Mutating a nanobody against an archaeal Lrp/AsnC regulator

The target is an archaeal transcriptional regulator of the Lrp/AsnC family, possibly just one domain of it. The site is a group of β-strands and neighbouring loops, with a helix along one side.

Target sequence: MITCYVLINVESKHEEQVFKELYALKEVEGIQEVFGQYDIIIKTSAENITTLRKQVIEKIRGVRGVLHSTTLITAEGGR

The binder is a 124-residue nanobody, starting from this sequence: QVQLQQSGGGLVQAGGSLRLSCAASGRTSDILYAGWFRQAPGKEREFVGGINLLIGELTYADSVRGRFTISRDDAKATVYLQMNSLKPEDTAVYYCATKIWVLKSRPRPLNTIWGQGTQVTVSS

A model of the two together, with the target as the first chain:
Amino acid sequence: MITCYVLINVESKHEEQVFKELYALKEVEGIQEVFGQYDIIIKTSAENITTLRKQVIEKIRGVRGVLHSTTLITAEGGR
Amino acid sequence: QVQLQQSGGGLVQAGGSLRLSCAASGRTSDILYAGWFRQAPGKEREFVGGINLLIGELTYADSVRGRFTISRDDAKATVYLQMNSLKPEDTAVYYCATKIWVLKSRPRPLNTIWGQGTQVTVSS
């Protein structure tokens, strides 16, 4: 298992809707609104990078109002 | 489960400096973001600056950029606001705030945890 953090920018006026849709995704283990360069941070896990991209990142980017996402992967936190 | 205790503050002359502290206790591993806000009498609470504890990103409001500095001590679960070159318009109650994870394994209604507030008064 790889622990991953996804940092998300959201289109103006879509913040609440995006938060709710992201929280509803089963792959999302944790979520929070933040201040600064990013709007939302997601905590998730995947078995490998291919699974992460196909099963998590594509779903996140498919939510209407998600402008941009950046993924951070922690090799030691994945247990 | 996260509690915040603020310290520092007080009265200082214009041009002076103060350092505010915000110490967290409880489930501090759940904290992912920390920030400082302020509220002057008759005004809305405004963002001062913050730190993304996951990536170390610092953000400051334009009104304080270059004068205020945020730092952290992870061992003490504490965030600091160093305020330099203080002006009378910086007079306010300063609040620290944290964002904690909304976890599916332990869903909670809490989005932001606030400290108790610290008065900063800058005399001319």

Residues are numbered sequentially along each chain, without an antibody numbering scheme. Every structure and every shift in binding here comes from computation, with nothing measured. Each step makes one mutation in the baseline, meaning the best binder so far.

1. Q: Would swapping the baseline for the p.Lys99Leu variant improve our binder? A: No, it is predicted to be a large setback, and Lys99 stays. This CDR3 lysine rests against the target's Gln32 and Phe35. With leucine, which is shorter, branched and uncharged, the nanobody cannot be placed reliably on the target, so there are no new contacts to compare.

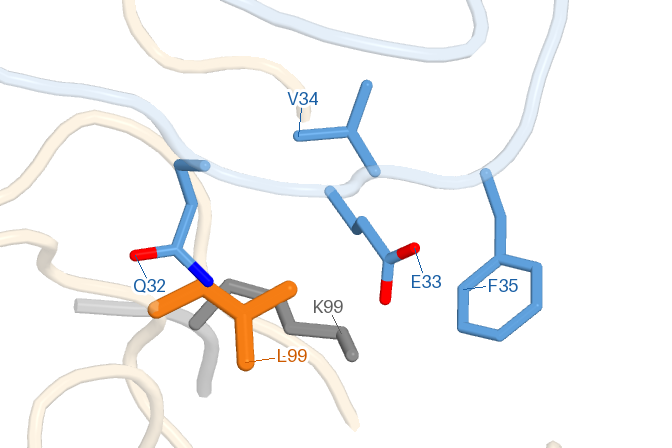
The p.Lys99Leu mutation, with the old side chain in gray, the new one in orange, and target residues Gln32, Glu33, Val34 and Phe35 in blue. Each close-up shows one of several predicted models, with close polar atoms joined by dashes; the text counts only contacts that most of the models share.

2. Q: Does p.Ile100Gln raise, lower or preserve binding? A: It lowers predicted binding sharply and is dropped. Ile100, also in CDR3, hydrogen-bonds to the target's Gln32 through its backbone. Glutamine could offer the same bond, yet the variant has no dependable bound structure. The contacts do not explain this, though the isoleucine side chain may help shape the loop.

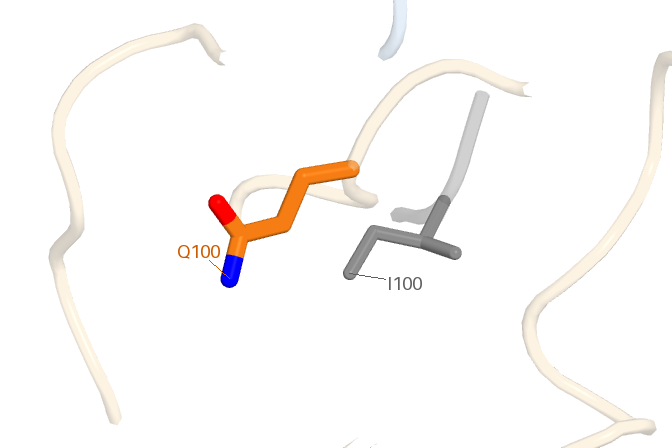
The p.Ile100Gln mutation, with no target residue near enough to draw.

3. Q: What happens to affinity when p.Ile55Gly is introduced? A: Predicted affinity falls steeply, so the baseline stands. Ile55 in CDR2 only grazes the target's Leu7, Tyr38 and Leu72, but with glycine the whole binding arrangement becomes uncertain. Such light contacts seem too little to account for the loss. Glycine's extra backbone freedom may loosen the loop.

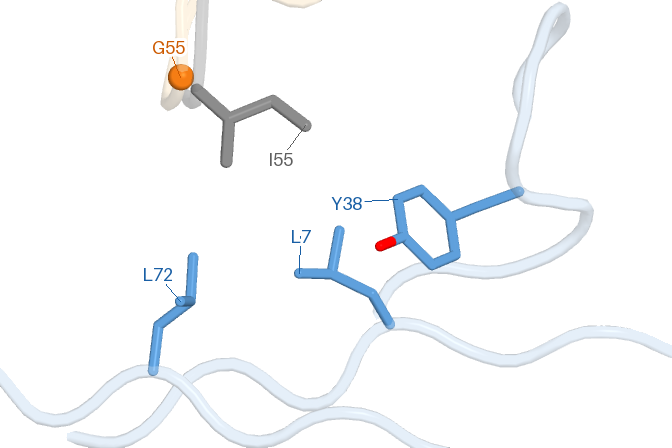
The p.Ile55Gly variant laid onto the earlier design's pose, beside target residues Leu7, Tyr38 and Leu72.

4. Q: Does p.Val102Leu do anything to binding at all? A: Not really, it is predicted to be neutral and is not kept. Val102 in CDR3 touches the target's Tyr23 and Ile31 and pairs with Ile31 through a backbone hydrogen bond. Leucine keeps all this and also reaches Phe19 in the target's helix, with no evident benefit from the extra reach.

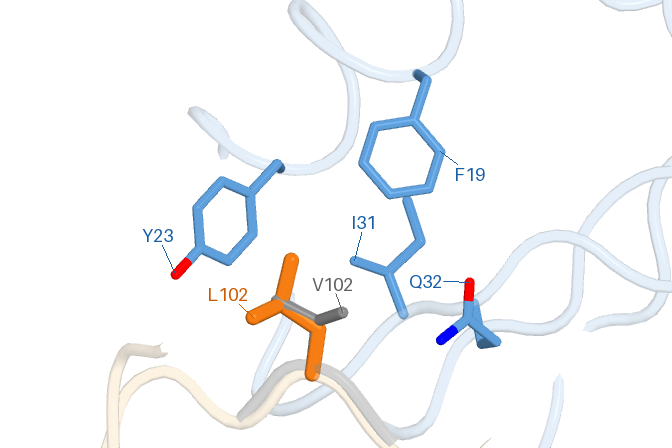
The p.Val102Leu mutation among target residues Phe19, Tyr23, Ile31 and Gln32.

5. Q: Would replacing the baseline with p.Trp101Leu give a better binder? A: No, the prediction is a setback, and Trp101 stays. This CDR3 residue spreads across the target's Tyr5, Gly30, Ile31, Ile41, Ile42 and Lys43, of which leucine retains only Gly30, Ile31 and Lys43. Elsewhere, binder Leu54 gains target Ile41, while binder Leu32 and Val102 lose their packing against target Gln32 and Ile31, respectively. Leucine is probably too small to cover these strands as the broad indole ring does.

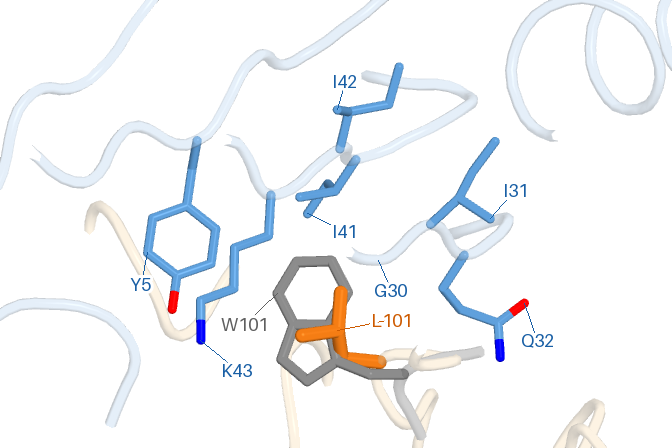
The p.Trp101Leu mutation with nearby target residues, including Tyr5, Gly30, Ile31, Ile41, Ile42 and Lys43.

6. Q: Is binding raised, lowered or preserved by p.Tyr33Phe? A: Predicted binding is raised, and this variant becomes the baseline. Tyr33 in CDR1 lies against the target's Val34 and Phe35 and hydrogen-bonds to the Phe35 backbone. Phenylalanine gives up that bond but keeps the packing, and binder Leu32 now meets target Val34 too. The ring appears to be what this hydrophobic patch needs. A hydroxyl must shed water to enter an interface, and its bond may not repay that cost.

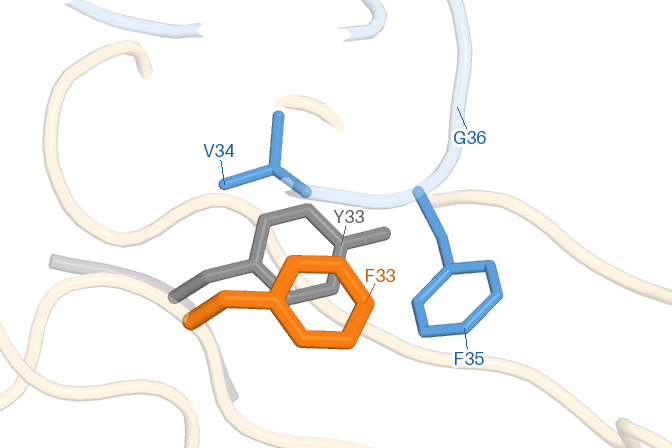
The p.Tyr33Phe mutation beside target residues Val34, Phe35 and Gly36.

7. Q: How does affinity respond to p.Leu103Tyr? A: Computed affinity holds steady, and Leu103 remains. This CDR3 leucine only brushes the target's Glu29 and Gly30. Tyrosine settles more fully against Gly30, and binder Ile55 gains contact with target Leu7. The position seems peripheral enough that a bigger side chain adds little.

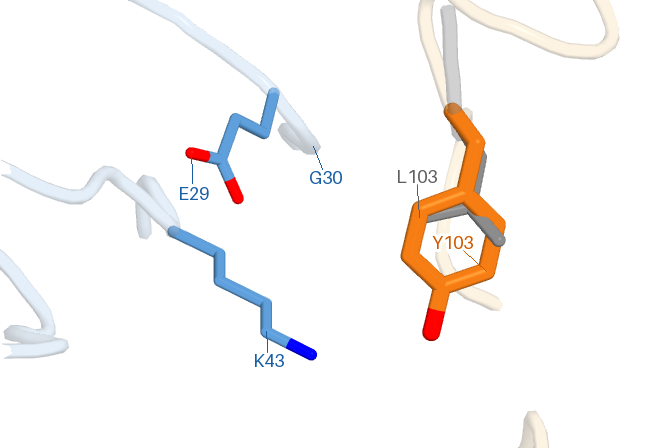
The p.Leu103Tyr mutation near target residues Glu29, Gly30 and Lys43.

8. Q: With Phe33 now in the binder, does p.Lys99Leu do anything to binding? A: Yes, it greatly weakens predicted binding and is again discarded. This time there is a structure to inspect, and leucine touches the target's Gln32 and Phe35 just as lysine does. The contacts therefore leave the loss unexplained. Lysine's charge or its slender, flexible shape may be what matters.

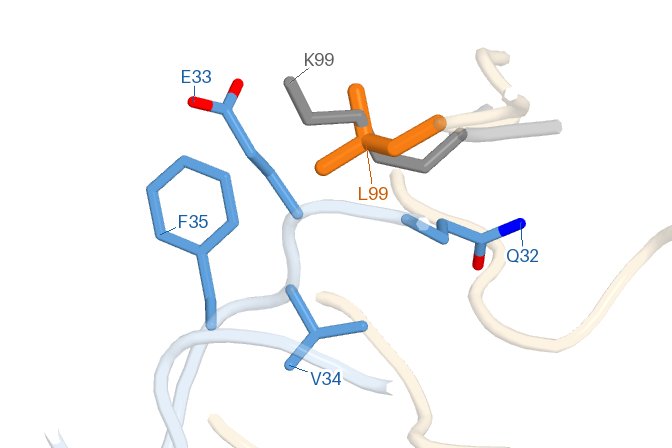
The p.Lys99Leu mutation alongside target residues Gln32, Glu33, Val34 and Phe35.

9. Q: Would trading the baseline for p.Val102Ile improve our binder? A: Yes, it is a predicted improvement and is carried forward. Isoleucine keeps valine's packing and backbone pairing with target Ile31 and adds contact with Gln32. The backbone of binder Asn111 also regains a hydrogen bond to Gln32 seen in the starting design. Since leucine is neutral here, the gain may come from adding bulk while keeping valine's strand-friendly β-branching.

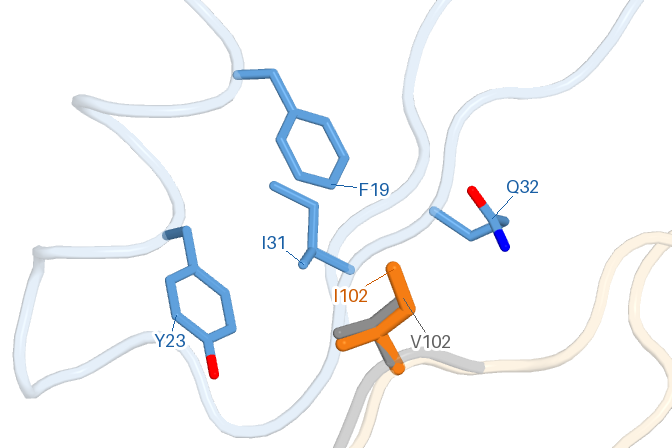
The p.Val102Ile mutation among target residues Phe19, Tyr23, Ile31 and Gln32.

10. Q: Does p.Leu110Pro raise, lower or preserve binding? A: It raises modelled binding and joins the baseline. Neither leucine nor proline makes lasting contact with the target from this CDR3 position, so the interface offers no direct explanation. Proline restricts the backbone and might steady the loop in its bound shape.

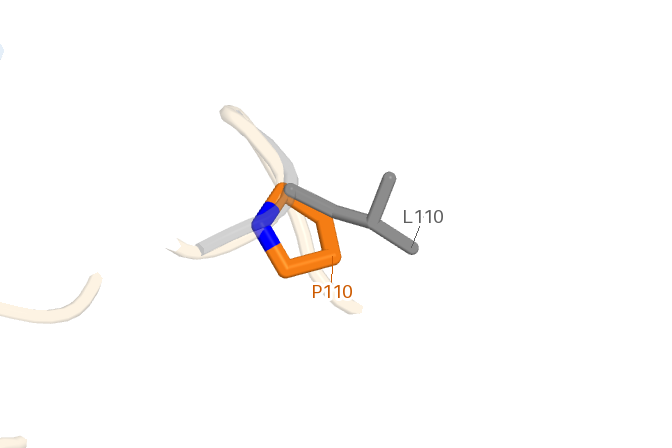
The p.Leu110Pro mutation, with no target residue within drawing range.

11. Q: What happens to affinity with p.Phe33Trp? A: It is expected to hold steady, so Phe33 stays. Tryptophan covers the same target residues, Val34 and Phe35, and restores a hydrogen bond to the Phe35 backbone. Meanwhile, the binder's framework residue Phe47 loses touch with target Phe35. The gain and loss may offset each other.

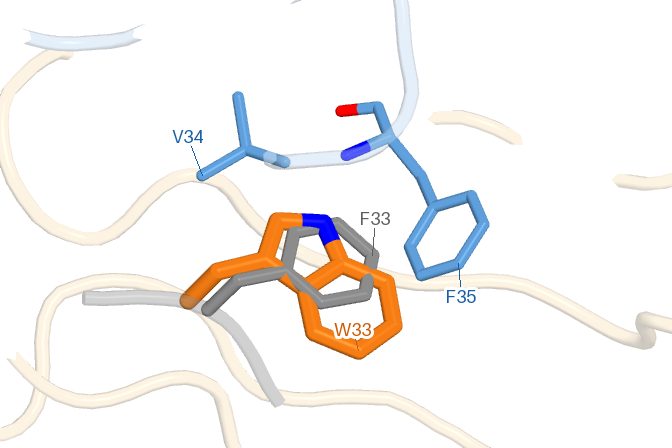
The p.Phe33Trp mutation beside target residues Val34 and Phe35.

12. Q: Does p.Lys99Arg make any difference to binding? A: Not really, the prediction is neutral and lysine is retained. In this baseline, Lys99 lies along the target's Gln32, Glu33 and Phe35. Arginine keeps Gln32 and Phe35 and hydrogen-bonds to the Glu33 backbone, while binder Glu57 picks up target Gly36. Set beside leucine, this suggests that the position suits a long, positively charged side chain, perhaps because acidic Glu33 is close.

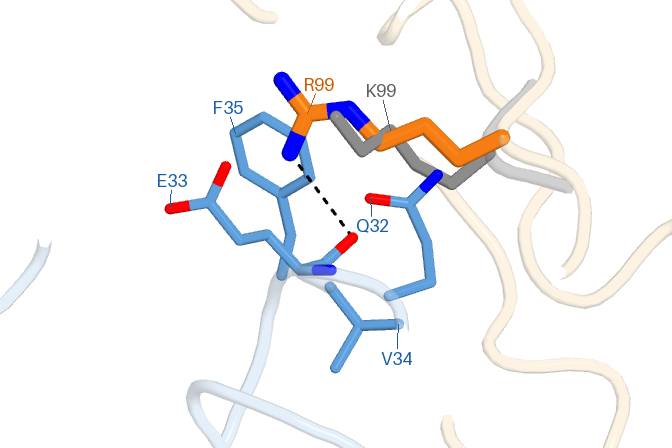
The p.Lys99Arg mutation alongside target residues Gln32, Glu33, Val34 and Phe35.

13. Q: Would switching to p.Ile55Pro improve on the baseline? A: No, it is predicted to be a lateral change and is left behind. Ile55 now sits against the target's Leu7 and Tyr38, whereas proline meets Leu72. Binder Asn52 gains contact with target Val34 and Tyr38 and a hydrogen bond to the Phe35 backbone. In exchange, binder Phe47 loses target Phe35, and binder Asn111 loses its bond to target Gln32. That proline is tolerated where glycine is not fits the idea that this loop needs some restraint.

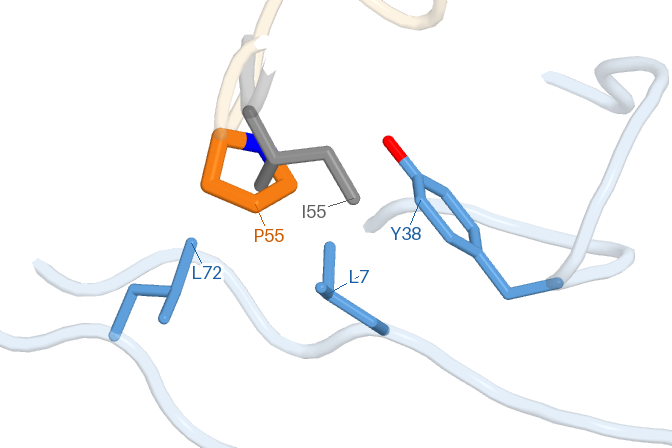
The p.Ile55Pro mutation near target residues Leu7, Tyr38 and Leu72.

14. Q: Is binding raised, lowered or preserved by p.Glu57Thr? A: Predicted binding is preserved, and the baseline is unchanged. Glu57 in CDR2 leans on the target's Gln37 and hydrogen-bonds to its backbone. The shorter threonine hardly reaches Gln37, which suggests that this polar contact contributes little overall.

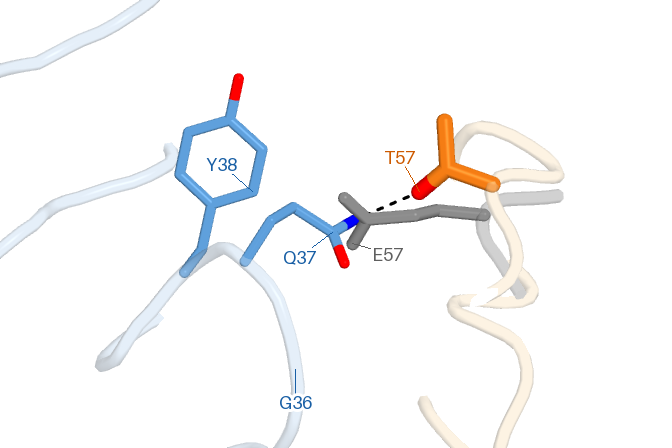
The p.Glu57Thr mutation near target residues Gly36, Gln37 and Tyr38.

15. Q: What does introducing p.Lys99Ala do to affinity? A: Computed affinity falls, and the mutation is set aside. Alanine still touches the target's Gln32 but loses lysine's contacts with Glu33 and Phe35, consistent with a need for length and charge. The penalty is milder than leucine's on earlier baselines, hinting that a bulky, branched hydrophobic group brings a further cost here.

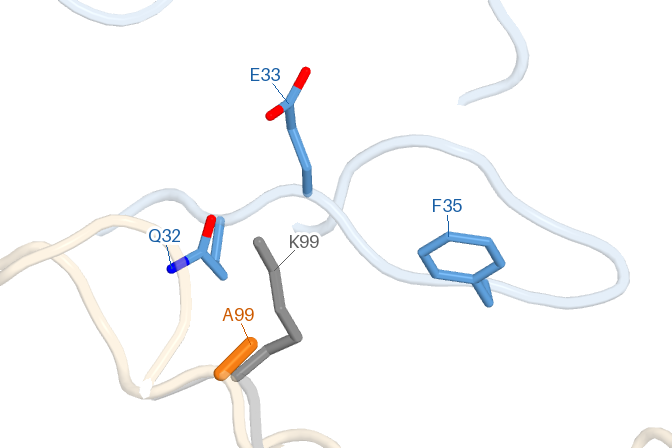
The p.Lys99Ala mutation alongside target residues Gln32, Glu33 and Phe35.

16. Q: Does p.Ile102Thr affect binding at all? A: Yes, it severely weakens predicted binding, so Ile102 stays. Threonine keeps isoleucine's contacts with target Tyr23 and Ile31, including the backbone pairing, and adds a hydrogen bond to the Ile31 backbone. It loses target Gln32, as does binder Asn111. Threonine is β-branched and about valine's size, so the likely problem is its polar hydroxyl in a hydrophobic spot.

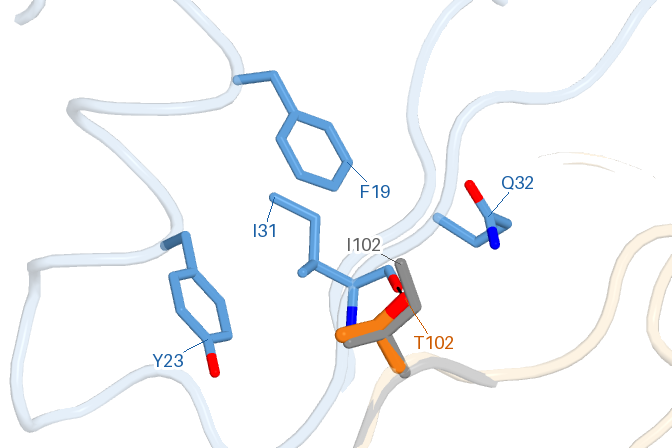
The p.Ile102Thr mutation among target residues Phe19, Tyr23, Ile31 and Gln32.

The best design overall combines p.Tyr33Phe, p.Val102Ile and p.Leu110Pro. It is predicted to bind far better than the starting nanobody, and its interface is modelled with confidence.

Final sequence: QVQLQQSGGGLVQAGGSLRLSCAASGRTSDILFAGWFRQAPGKEREFVGGINLLIGELTYADSVRGRFTISRDDAKATVYLQMNSLKPEDTAVYYCATKIWILKSRPRPPNTIWGQGTQVTVSS

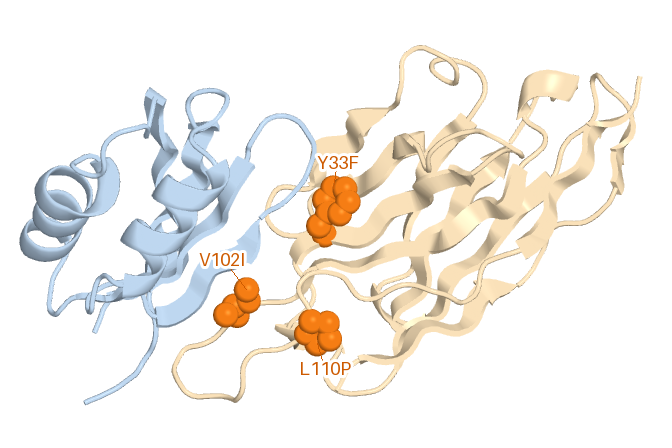
The whole final complex, with the target in pale blue, the binder in pale orange and the side chains that differ from the start as orange spheres.

So what does this target want? The predictions favor a CDR3 that runs along the target's Glu29 to Gln32 strand, held by backbone hydrogen bonds from binder residues 100, 102, 104 and 111. Within that loop, they favor lysine or arginine at 99, isoleucine at 100, a broad tryptophan at 101 and a hydrophobic, β-branched isoleucine at 102. Proline at 110 appears to help indirectly.

Around the target's Val34 and Phe35, they favor an aromatic cluster: phenylalanine or tryptophan at binder position 33, joined in the final design by framework Phe37 and Phe47, which remain untested. In CDR2, either isoleucine or proline serves at 55. Binder positions 57 and 103 each tolerate the one alternative tried.

The changes to avoid in the binder, by these predictions, are leucine or alanine at 99, glutamine at 100, shrinking 101 to leucine, threonine at 102 and glycine at 55. An extra hydrogen bond or contact is not enough to improve predicted binding, and the fit of each side chain to its surroundings seems to count for more.